# Mutating an antibody Fv against a PqqD family protein

The target is a PqqD family protein from Parasphingorhabdus sp., possibly one domain of it: MATLRFGKLNLQRSPVSTDFDNKAYAVADGVSWTETGGDLVLFESKNGAYVGLNPTSSAIWRALIQGCSADEIVEKLVEQFNAETEILNQDVAQFLDQMVSRGLVLEIT

The starting antibody Fv has these heavy and light chains: VH: QVQLQESGPGLVKPSQTLSLTCTVSGYSEETIYRENWIRQHPGKGLEWIGYIFYNGRTYYNPSLKSRVTISRDTSKNQFSLKLSSVTAADTAVYYCARKEEKIWYWGQGTLVTVSS VL: DVVMTQSPLSLPVTLGQPASISCRSSQSLLLSVDFYELEWFQQRPGQSPRLLIYGGLNRASGVPDRFSGSGSGTDFTLKISRVEAEDVGVYYCYQKYTHPRTFGQGTKLEIK

Structure prediction before any mutation:
């Protein structure tokens, strides 16, 4: 029986490249998700880990699974949130960096 | 404020290429936007033709894909539509439209008639 | 392709009365809680389209508060609480969830 764990993803506002040229992303194998209270919870079956996404991260994930490029994700966020485009660029870059480093998302060239 | 104006011939003969240009004037600080072509057949609804994204990537309606080209000339603040091999079924009012954050800017539309 | 189905296609309304226009999509347009990739446009006679509602629920800048959007997932409604003479025109729903972008057939609002 797999051990259940809960974790939260928090976006950091630290220097991360926002140059999205020629990068595509895909959900890694063994990752599923469900809604809890309007936010997404990701489940990674290989390690039995759960990752809770806040509202911003949930919107990024939904756009990602639609096949949006990072630039298209930023466009969708600027429609929804009253934040500057540069802030949202950073949020998307931070999310993708964290998802790739956690093995939940794969960078495809 | 951003303003858009379509220009091009109002009459095109069958089998020719329909060519329209949209001139974008005014100022916007937005760096992410889509520049669309949308048409409306006489007495009918709106049909999306395609757009060019701010980074130059293009997306076309599959129903028109082999006949459509959308391009941008940033030095002239213009984007253009070319629709090849036209028939009478391509007679419509053609709009250019720019989508920014929460804002759409539309040209006034130009009627293009395809007739012998 | 996402099919957008509007009803009614013709909507005669008495001045000062409410109006309601339905739009149904062939698949969910959900981006996030209370935000959908659906927009409503108004086209007055002889004019270009004008954005009324974005995100399914949100009034665009400069749009009178008698216009409101509601709905969820696949089922959306545009309401006008009190129809005025200037509201005559054709109303379109539009999805930007996926490519190709698609419009509903349009609803022609007339004063009877």
């Amino acid at each position: 029986m797999a051990t259940l764990r809960f974790g939260k993803l928090n976006l950091q506002r630290s220097p991360v490249s926002t140059d999205f040229d020629n990068k595509a992303y895909a959900v890694a194998d063994g990752v599923s998700w469900t809604e809890t209270g309007g936010d997404l919870v990701l489940f990674e079956s290989k390690n039995g880990a759960y990752v809770g996404l806040n509202p911003t991260s949930s919107a990024i994930w939904r756009a990602l699974i639609q096949g949006c490029s990072a630039d298209e994700i930023v466009e969708k966020l600027v429609e929804q949130f009253n934040a500057e485009t540069e802030i949202l660029n950073q949020d998307v870059a931070q999310f993708l960096d964290q998802m790739v480093s956690r093995g939940l998302v794969l960078e495809i060239t | 404020q951003v303003q858009l104006q379509e220009s091009g011939p109002g009459l095109v003969k069958p089998s020719q290429t329909l060519s329209l240009t949209c001139t974008v004037s005014g100022y916007s600080e937005e760096t992410i936007y889509r520049e669309n072509w949308i048409r409306q057949h006489p007495g009918k609804g709106l049909e999306w033709i395609g757009y060019i994204f701010y980074n130059g990537r293009t997306y076309y309606n599959p129903s028109l894909k082999s006949r459509v080209t959308i391009s941008r000339d940033t030095s002239k603040n213009q984007f253009s539509l070319k629709l090849s091999s036209v028939t009478a079924a391509d007679t419509a009012v053609y709009y250019c439209a720019r989508k920014e954050e929460k804002i759409w800017y539309w040209g006034q539309g130009t009627l293009v008639t395809v007739s012998s | 392709d996402v099919v957008m189905t509007q009803s009614p296609l013709s909507l005669p309304v008495t001045l000062g009365q409410p109006a309601s226009i339905s739009c149904r999509s062939s698949q969910s347009l959900l981006l996030s809680v209370d935000f959908y990739e659906l927009e409503w446009f108004q086209q007055r006679p002889g004019q270009s389209p004008r954005l009324l509602i974005y995100g399914g629920l949100n009034r665009a800048s400069g749009v009178p508060d008698r216009f409101s959007g509601s709905g969820s997932g696949t089922d959306f409604t545009l309401k006008i609480s009190r129809v005025e003479a200037e509201d005559v025109g054709v109303y379109y729903c539009y999805q930007k969830y996926t490519h190709p972008r698609t419009f509903g057939q349009g609803t022609k609002l007339e004063i009877k």

The site centers on a helical stretch of the target that presents the acids Asp71, Glu72, Glu75 and Glu79, with Lys76 and Gln80 among them. Arg62 and Gln66 lie on a neighboring helix, and Gly38 and Asn82 in loops. The heavy chain meets the target from Asp71 to Asn82, while the light chain covers Lys76, Glu79 and Gln80 and extends to Arg62, Gln66 and Gly38.

Antibody residues are marked heavy or light and numbered sequentially along each chain; residues without a chain name belong to the target. All structures and binding outcomes here are computer predictions, with nothing measured in the laboratory. Each design is made from, and compared with, the baseline: the best design up to that point.

1. Heavy Phe53Ile leaves predicted binding about the same. The phenylalanine in CDR-H2 lies against target Asp71, Glu72 and Glu75, whereas isoleucine only grazes Glu75. Heavy Tyr54 also loses its hold on Asp71, and heavy Ile32 its contact with Val74. In exchange, heavy Arg57 gains a salt bridge to Asp71 and a hydrogen bond to Ser69, and heavy Tyr59 packs against Glu72. These new contacts plausibly offset the losses. The starting design remains the baseline.

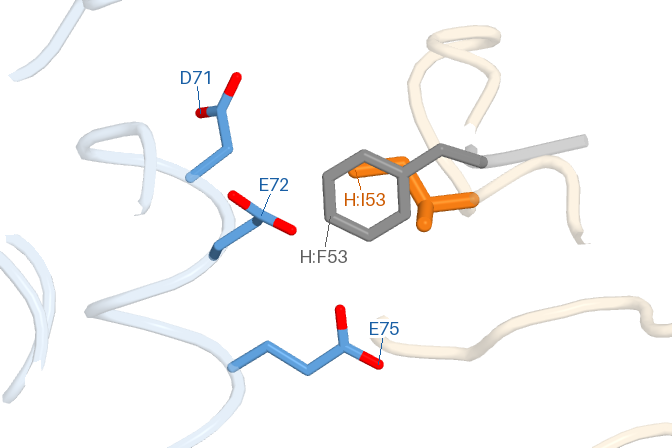
Heavy Phe53Ile beside target Asp71, Glu72 and Glu75, with the old side chain in gray, the new one in orange and target residues in blue. Here and below, any dashes link polar atoms that lie close in one sampled model; the description keeps to bonds found in a majority of the models.

2. Light Glu37Leu is predicted to bind far worse. The glutamate in CDR-L1 rests against target Lys76 and forms a salt bridge with it, although it also sits near the like charge of Glu79. Leucine would remove both the attraction and the repulsion. The mutant cannot be placed reliably on the target, so its contacts are unknown, but the result suggests that the salt bridge is worth more than the repulsion costs.

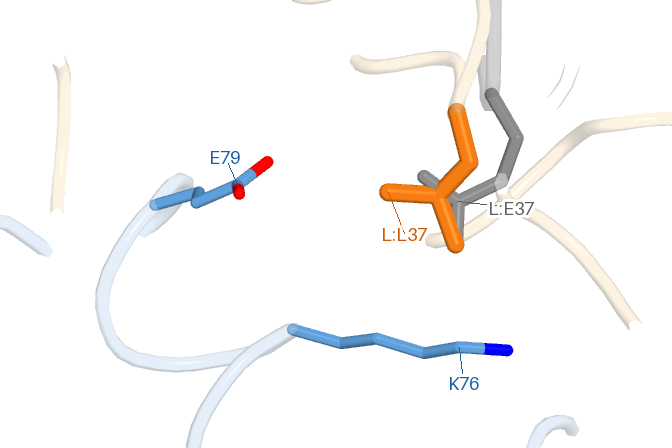
Light Glu37Leu with target Lys76 and Glu79.

3. Light Val33Tyr/Phe35His makes a much poorer predicted binder. In the baseline, these CDR-L1 residues provide nonpolar packing: light Val33 against target Gly38, and light Phe35 across Glu79 and Gln80. No dependable model of the mutant complex emerges. Tyrosine may be too large for a close approach to glycine, and histidine offers a smaller, more polar ring than phenylalanine, but the two effects cannot be separated. Both mutations are dropped.

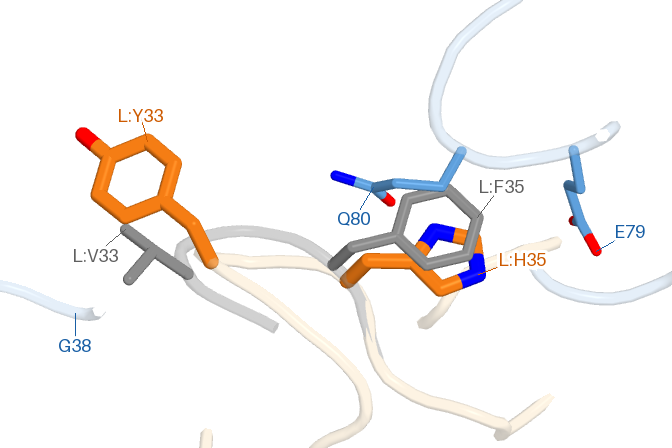
Light Val33Tyr/Phe35His with target Gly38, Glu79 and Gln80.

4. Heavy Ile32Asn is predicted to diminish binding sharply. The isoleucine in CDR-H1 lies against target Val74 and Glu75, where it can cover nonpolar surface on the helix. Asparagine brings a polar amide, which is costly to bury without hydrogen-bond partners. Lost hydrophobic packing is a reasonable inference, though the mutant's position on the target is too uncertain to confirm it.

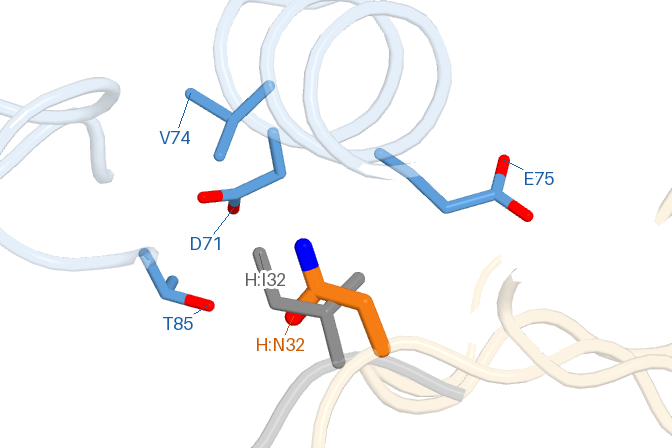
Heavy Ile32Asn with target Asp71, Val74, Glu75 and Thr85.

5. With light Lys96Gly, the antibody is predicted to bind far worse. This CDR-L3 lysine forms a salt bridge with target Glu79, an acid that also has light Glu37 and light Glu39 nearby. Glycine removes a positive charge that may help balance this cluster, and it could loosen the loop as well. There is no trustworthy mutant complex in which to check either explanation. The lysine stays.

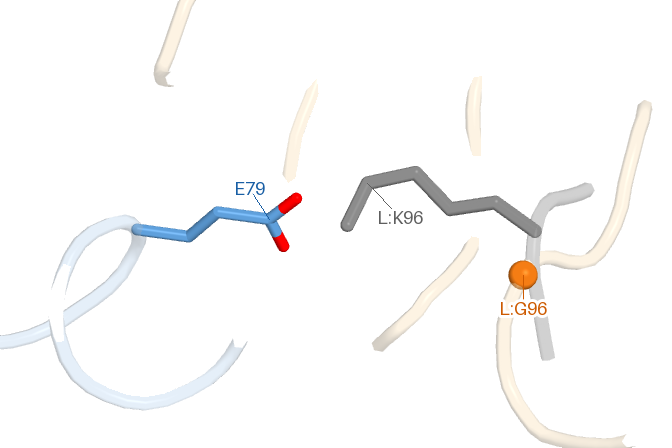
Light Lys96Gly with target Glu79.

6. Heavy Ile32Val is a far poorer predicted binder. Valine keeps the hydrophobic, branched character of isoleucine and is just one carbon smaller, yet the binding arrangement again becomes uncertain. Taken with the asparagine result, this suggests that packing against target Val74 and Glu75 depends on size and shape as well as hydrophobicity. The contacts alone do not explain why so small a change costs so much.

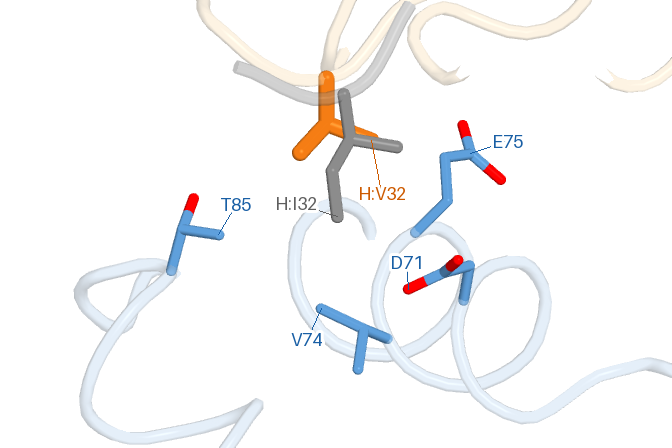
Heavy Ile32Val with target Asp71, Val74, Glu75 and Thr85.

7. Heavy Arg34Lys has little effect on predicted binding. The arginine in CDR-H1 forms salt bridges with both target Glu72 and Glu75; lysine keeps only the bridge and packing with Glu75. Elsewhere, heavy Ile32 loses contact with Val74, heavy Tyr54 its hydrogen bond to Asp71, and heavy Lys102 its packing against Glu79, while light Arg101 comes near the like charge of Lys76. The bridge to Glu72 appears dispensable, but with no gain the baseline is unchanged.

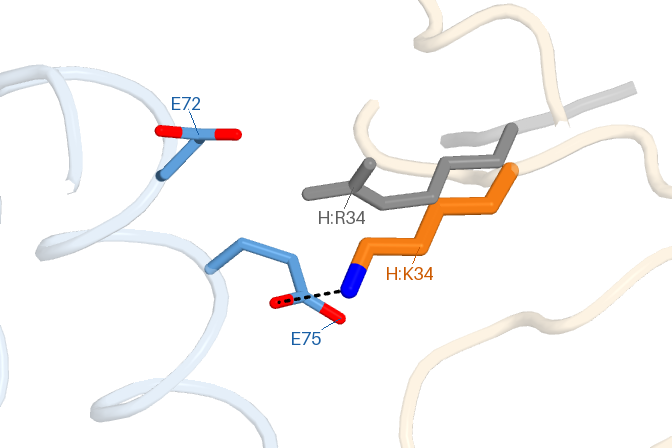
Heavy Arg34Lys with target Glu72 and Glu75.

8. Heavy Arg34Tyr is predicted to bind worse. Tyrosine cannot reproduce the salt bridges to target Glu72 and Glu75, and it puts a broad, rigid ring where a flexible side chain was. The mutant has no reliable placement on the target, so this design alone cannot distinguish lost charge from poor fit. It is set aside.

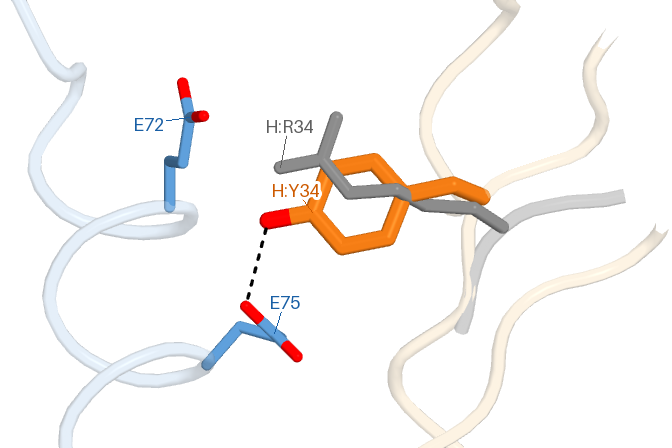
Heavy Arg34Tyr with target Glu72 and Glu75.

9. Light Glu37Trp/Lys96Asn is predicted to diminish binding. Together the mutations remove the charges behind two salt bridges, from light Glu37 to target Lys76 and from light Lys96 to target Glu79. The modelled complex is too uncertain to show what the replacements touch. The outcome agrees with the earlier losses at both positions, although neither mutation can be assigned its share. Neither is kept.

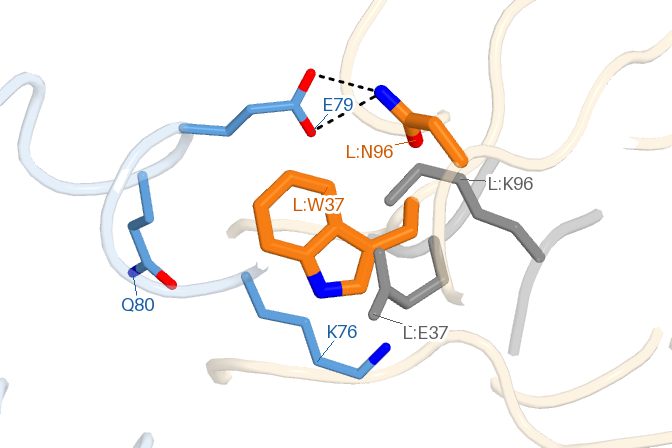
Light Glu37Trp/Lys96Asn with target Lys76, Glu79 and Gln80.

10. Heavy Glu101Met is predicted to bind about as well as the baseline. Both side chains at this CDR-H3 position pack against target Val78, and the only loss elsewhere is the contact between heavy Phe53 and Glu75. Methionine might seem the more natural partner for valine, but removing the charge brings no evident benefit here. The position appears tolerant, and the starting design is still the baseline.

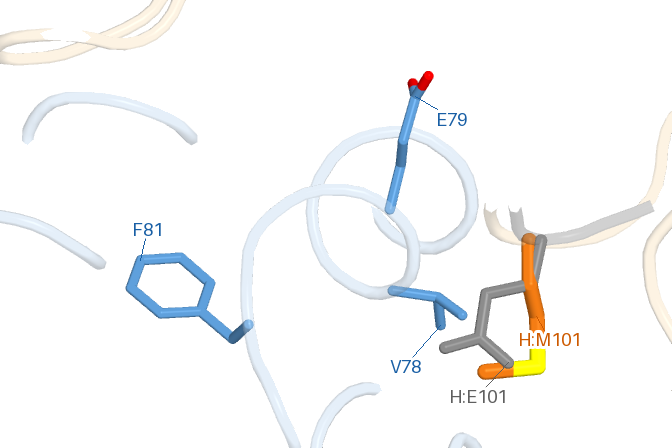
Heavy Glu101Met with target Val78, Glu79 and Phe81.

11. Heavy Arg34Thr leaves predicted binding essentially unchanged. Threonine makes no consistent contact with the target, so the salt bridges to Glu72 and Glu75 both disappear. Heavy Arg57 gains a bridge to Asp71 and light Tyr97 a backbone hydrogen bond to Lys76, while heavy Tyr54 loses its hydrogen bond to Asp71 and light Arg101 approaches Lys76. The mutation is not kept, but it indicates that heavy position 34 needs no positive charge. Tyrosine's difficulty was therefore more likely one of shape.

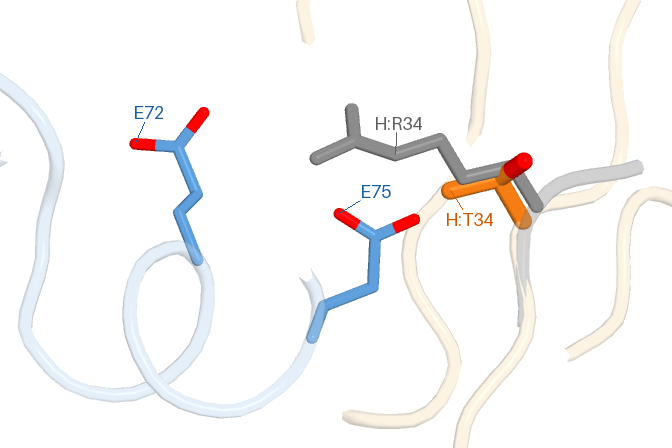
Heavy Arg34Thr with target Glu72 and Glu75.

12. Light Tyr97Val is predicted to boost binding. The smaller valine in CDR-L3 packs against target Gln66, just as tyrosine does. The only new feature is light Arg101 lying near Lys76, a pairing of like charges, so the contacts do not account for the gain. A compact side chain may simply let the loop sit more comfortably. This design becomes the baseline.

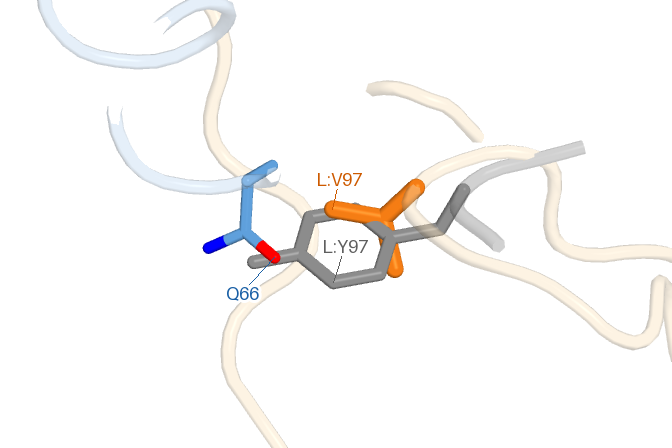
Light Tyr97Val with target Gln66.

13. Light Lys96Arg is a poorer predicted binder. In the current baseline, the lysine has a backbone hydrogen bond to target Lys76 as well as its salt bridge to Glu79. Arginine preserves both, but also brings its own positive charge close to Lys76. Light Glu37 is no longer near Glu79, yet that relief is apparently insufficient. Considering all the replacements tried here, the position seems to need a positive charge placed precisely, and lysine is retained.

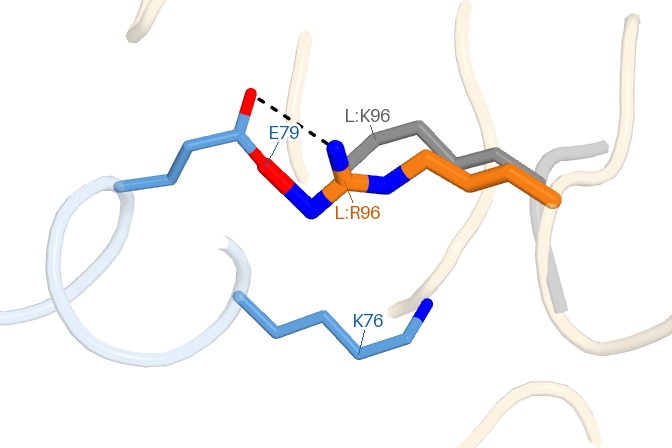
Light Lys96Arg with target Lys76 and Glu79.

14. Heavy Glu101Val/Lys102Arg is predicted to bind better. In CDR-H3, valine maintains the packing against target Val78. Arginine keeps the lysine's hydrogen bond to Asn82, adds hydrogen bonds to the backbone of Glu79 and Gln80, and packs against Glu79, while heavy Tyr54 loses its packing against Asp71. Arginine's several donors suit the backbone carbonyls exposed at the end of a helix, and valine removes a negative charge near an acidic surface. Either could contribute, since neither is tested alone. Both enter the new baseline.

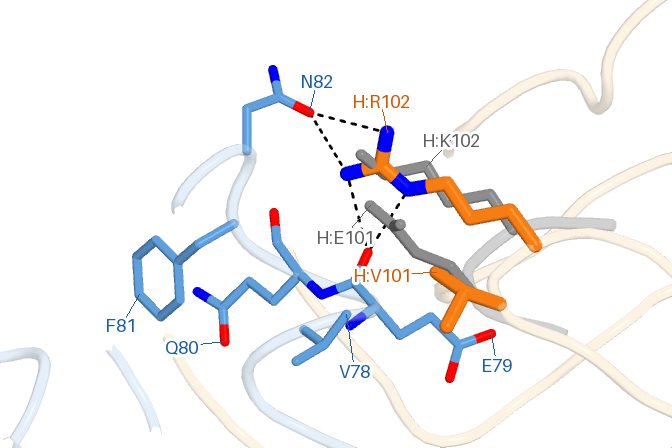
Heavy Glu101Val/Lys102Arg with target Val78, Glu79, Gln80, Phe81 and Asn82.

15. Heavy Tyr54Ile is predicted to bind worse. The CDR-H2 tyrosine makes a hydrogen bond to target Asp71, whereas isoleucine has no polar group and makes no lasting contact. That loss may matter because nothing replaces it. However, the same bond disappears in other designs without an overall penalty, so the ring's size or its effect on the loop may also count. Tyrosine stays.

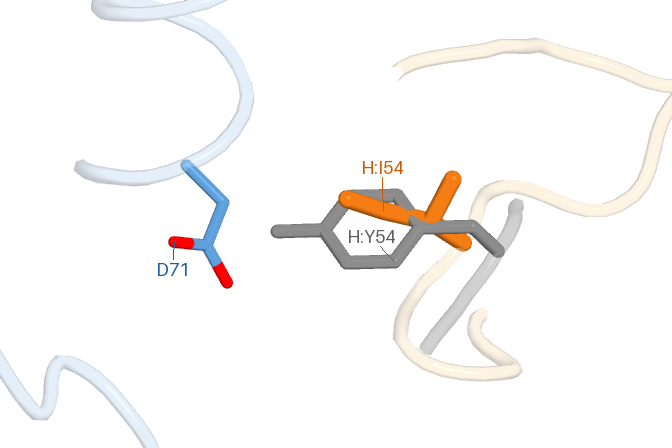
Heavy Tyr54Ile with target Asp71.

16. For light Glu37Trp/Val97Leu, the prediction is much worse binding. Tryptophan still packs against target Lys76 but cannot form the salt bridge, and leucine still touches Gln66. Light Leu31 also loses contact with Lys76, and heavy Arg102 its hydrogen bond to Asn82. Every design lacking light Glu37 has fared worse, which makes the missing bridge a likely factor, though a cost from leucine cannot be excluded. The baseline holds.

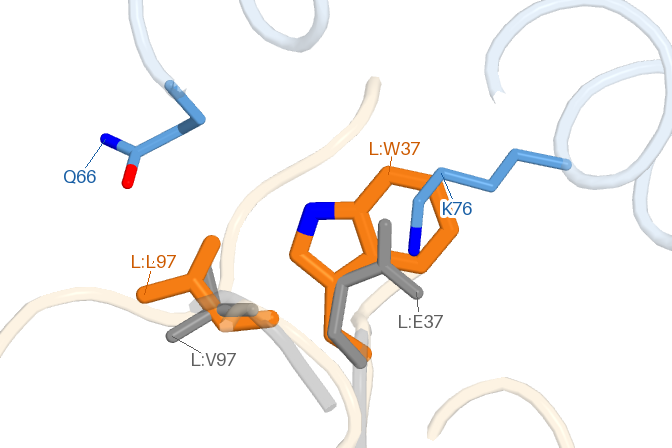
Light Glu37Trp/Val97Leu with target Gln66 and Lys76.

17. Heavy Arg34Ser is a better predicted binder. Serine gives up the salt bridges to target Glu72 and Glu75 and makes no stable contact of its own. The gains come in CDR-H2: heavy Tyr51 forms a hydrogen bond to Glu72, heavy Arg57 a salt bridge to Asp71, and heavy Tyr59 a hydrogen bond to Ser69. A small residue may give these neighbors room to engage. Threonine made no difference in an earlier baseline, so the benefit could depend on serine's smaller size or on the intervening mutations. The serine is kept.

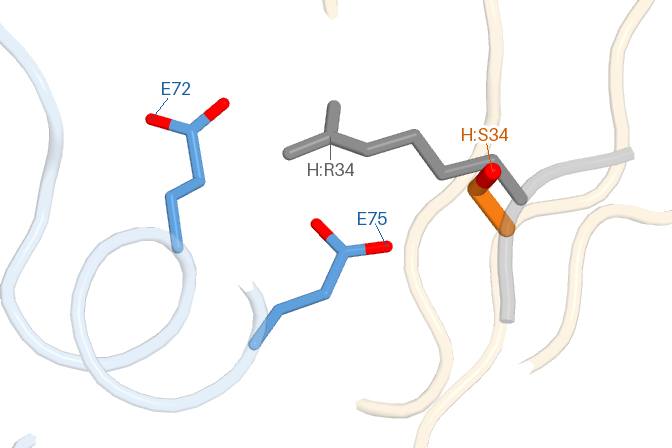
Heavy Arg34Ser with target Glu72 and Glu75.

This last design is the best overall. It carries heavy Arg34Ser/Glu101Val/Lys102Arg and light Tyr97Val, has a confidently modelled interface, and is predicted to bind far better than the starting antibody.

Its sequence is: VH: QVQLQESGPGLVKPSQTLSLTCTVSGYSEETIYSENWIRQHPGKGLEWIGYIFYNGRTYYNPSLKSRVTISRDTSKNQFSLKLSSVTAADTAVYYCARKEVRIWYWGQGTLVTVSS VL: DVVMTQSPLSLPVTLGQPASISCRSSQSLLLSVDFYELEWFQQRPGQSPRLLIYGGLNRASGVPDRFSGSGSGTDFTLKISRVEAEDVGVYYCYQKVTHPRTFGQGTKLEIK

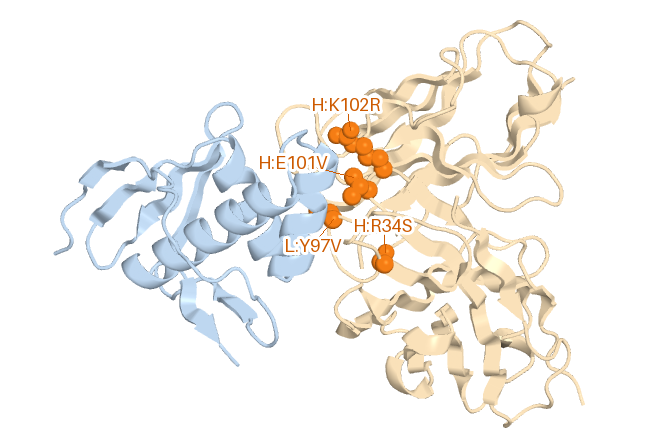
The final complex, with the target in pale blue, the antibody in pale orange and the side chains that differ from the start as orange spheres.

The predictions favor a binder that matches the neighboring charges of target Lys76 and Glu79 closely. Light Glu37 supplies the acid for Lys76, while light Lys96 and heavy Lys99 supply bases for Glu79. Around this center, they favor well-fitted nonpolar side chains: isoleucine at heavy 32 against Glu75, valine at light 97 against Gln66, and the original light Val33 and Phe35 against Gly38, Glu79 and Gln80. At the end of the helix, the preferred pair is heavy Val101 and Arg102, which pack against Val78 and Glu79 and bond to the Glu79 backbone.

Near target Asp71 and Glu72, the predictions favor a small residue at heavy 34, with polar contacts from heavy Tyr51, Asn55, Arg57 and Tyr59 and from light His99 and Arg101. Tyrosine is preferred to isoleucine at heavy 54, although it makes no steady contact in the final model. The changes to avoid are neutralizing light Glu37, replacing light Lys96 even with arginine, making heavy Ile32 smaller or more polar, and putting a bulky ring at heavy 34.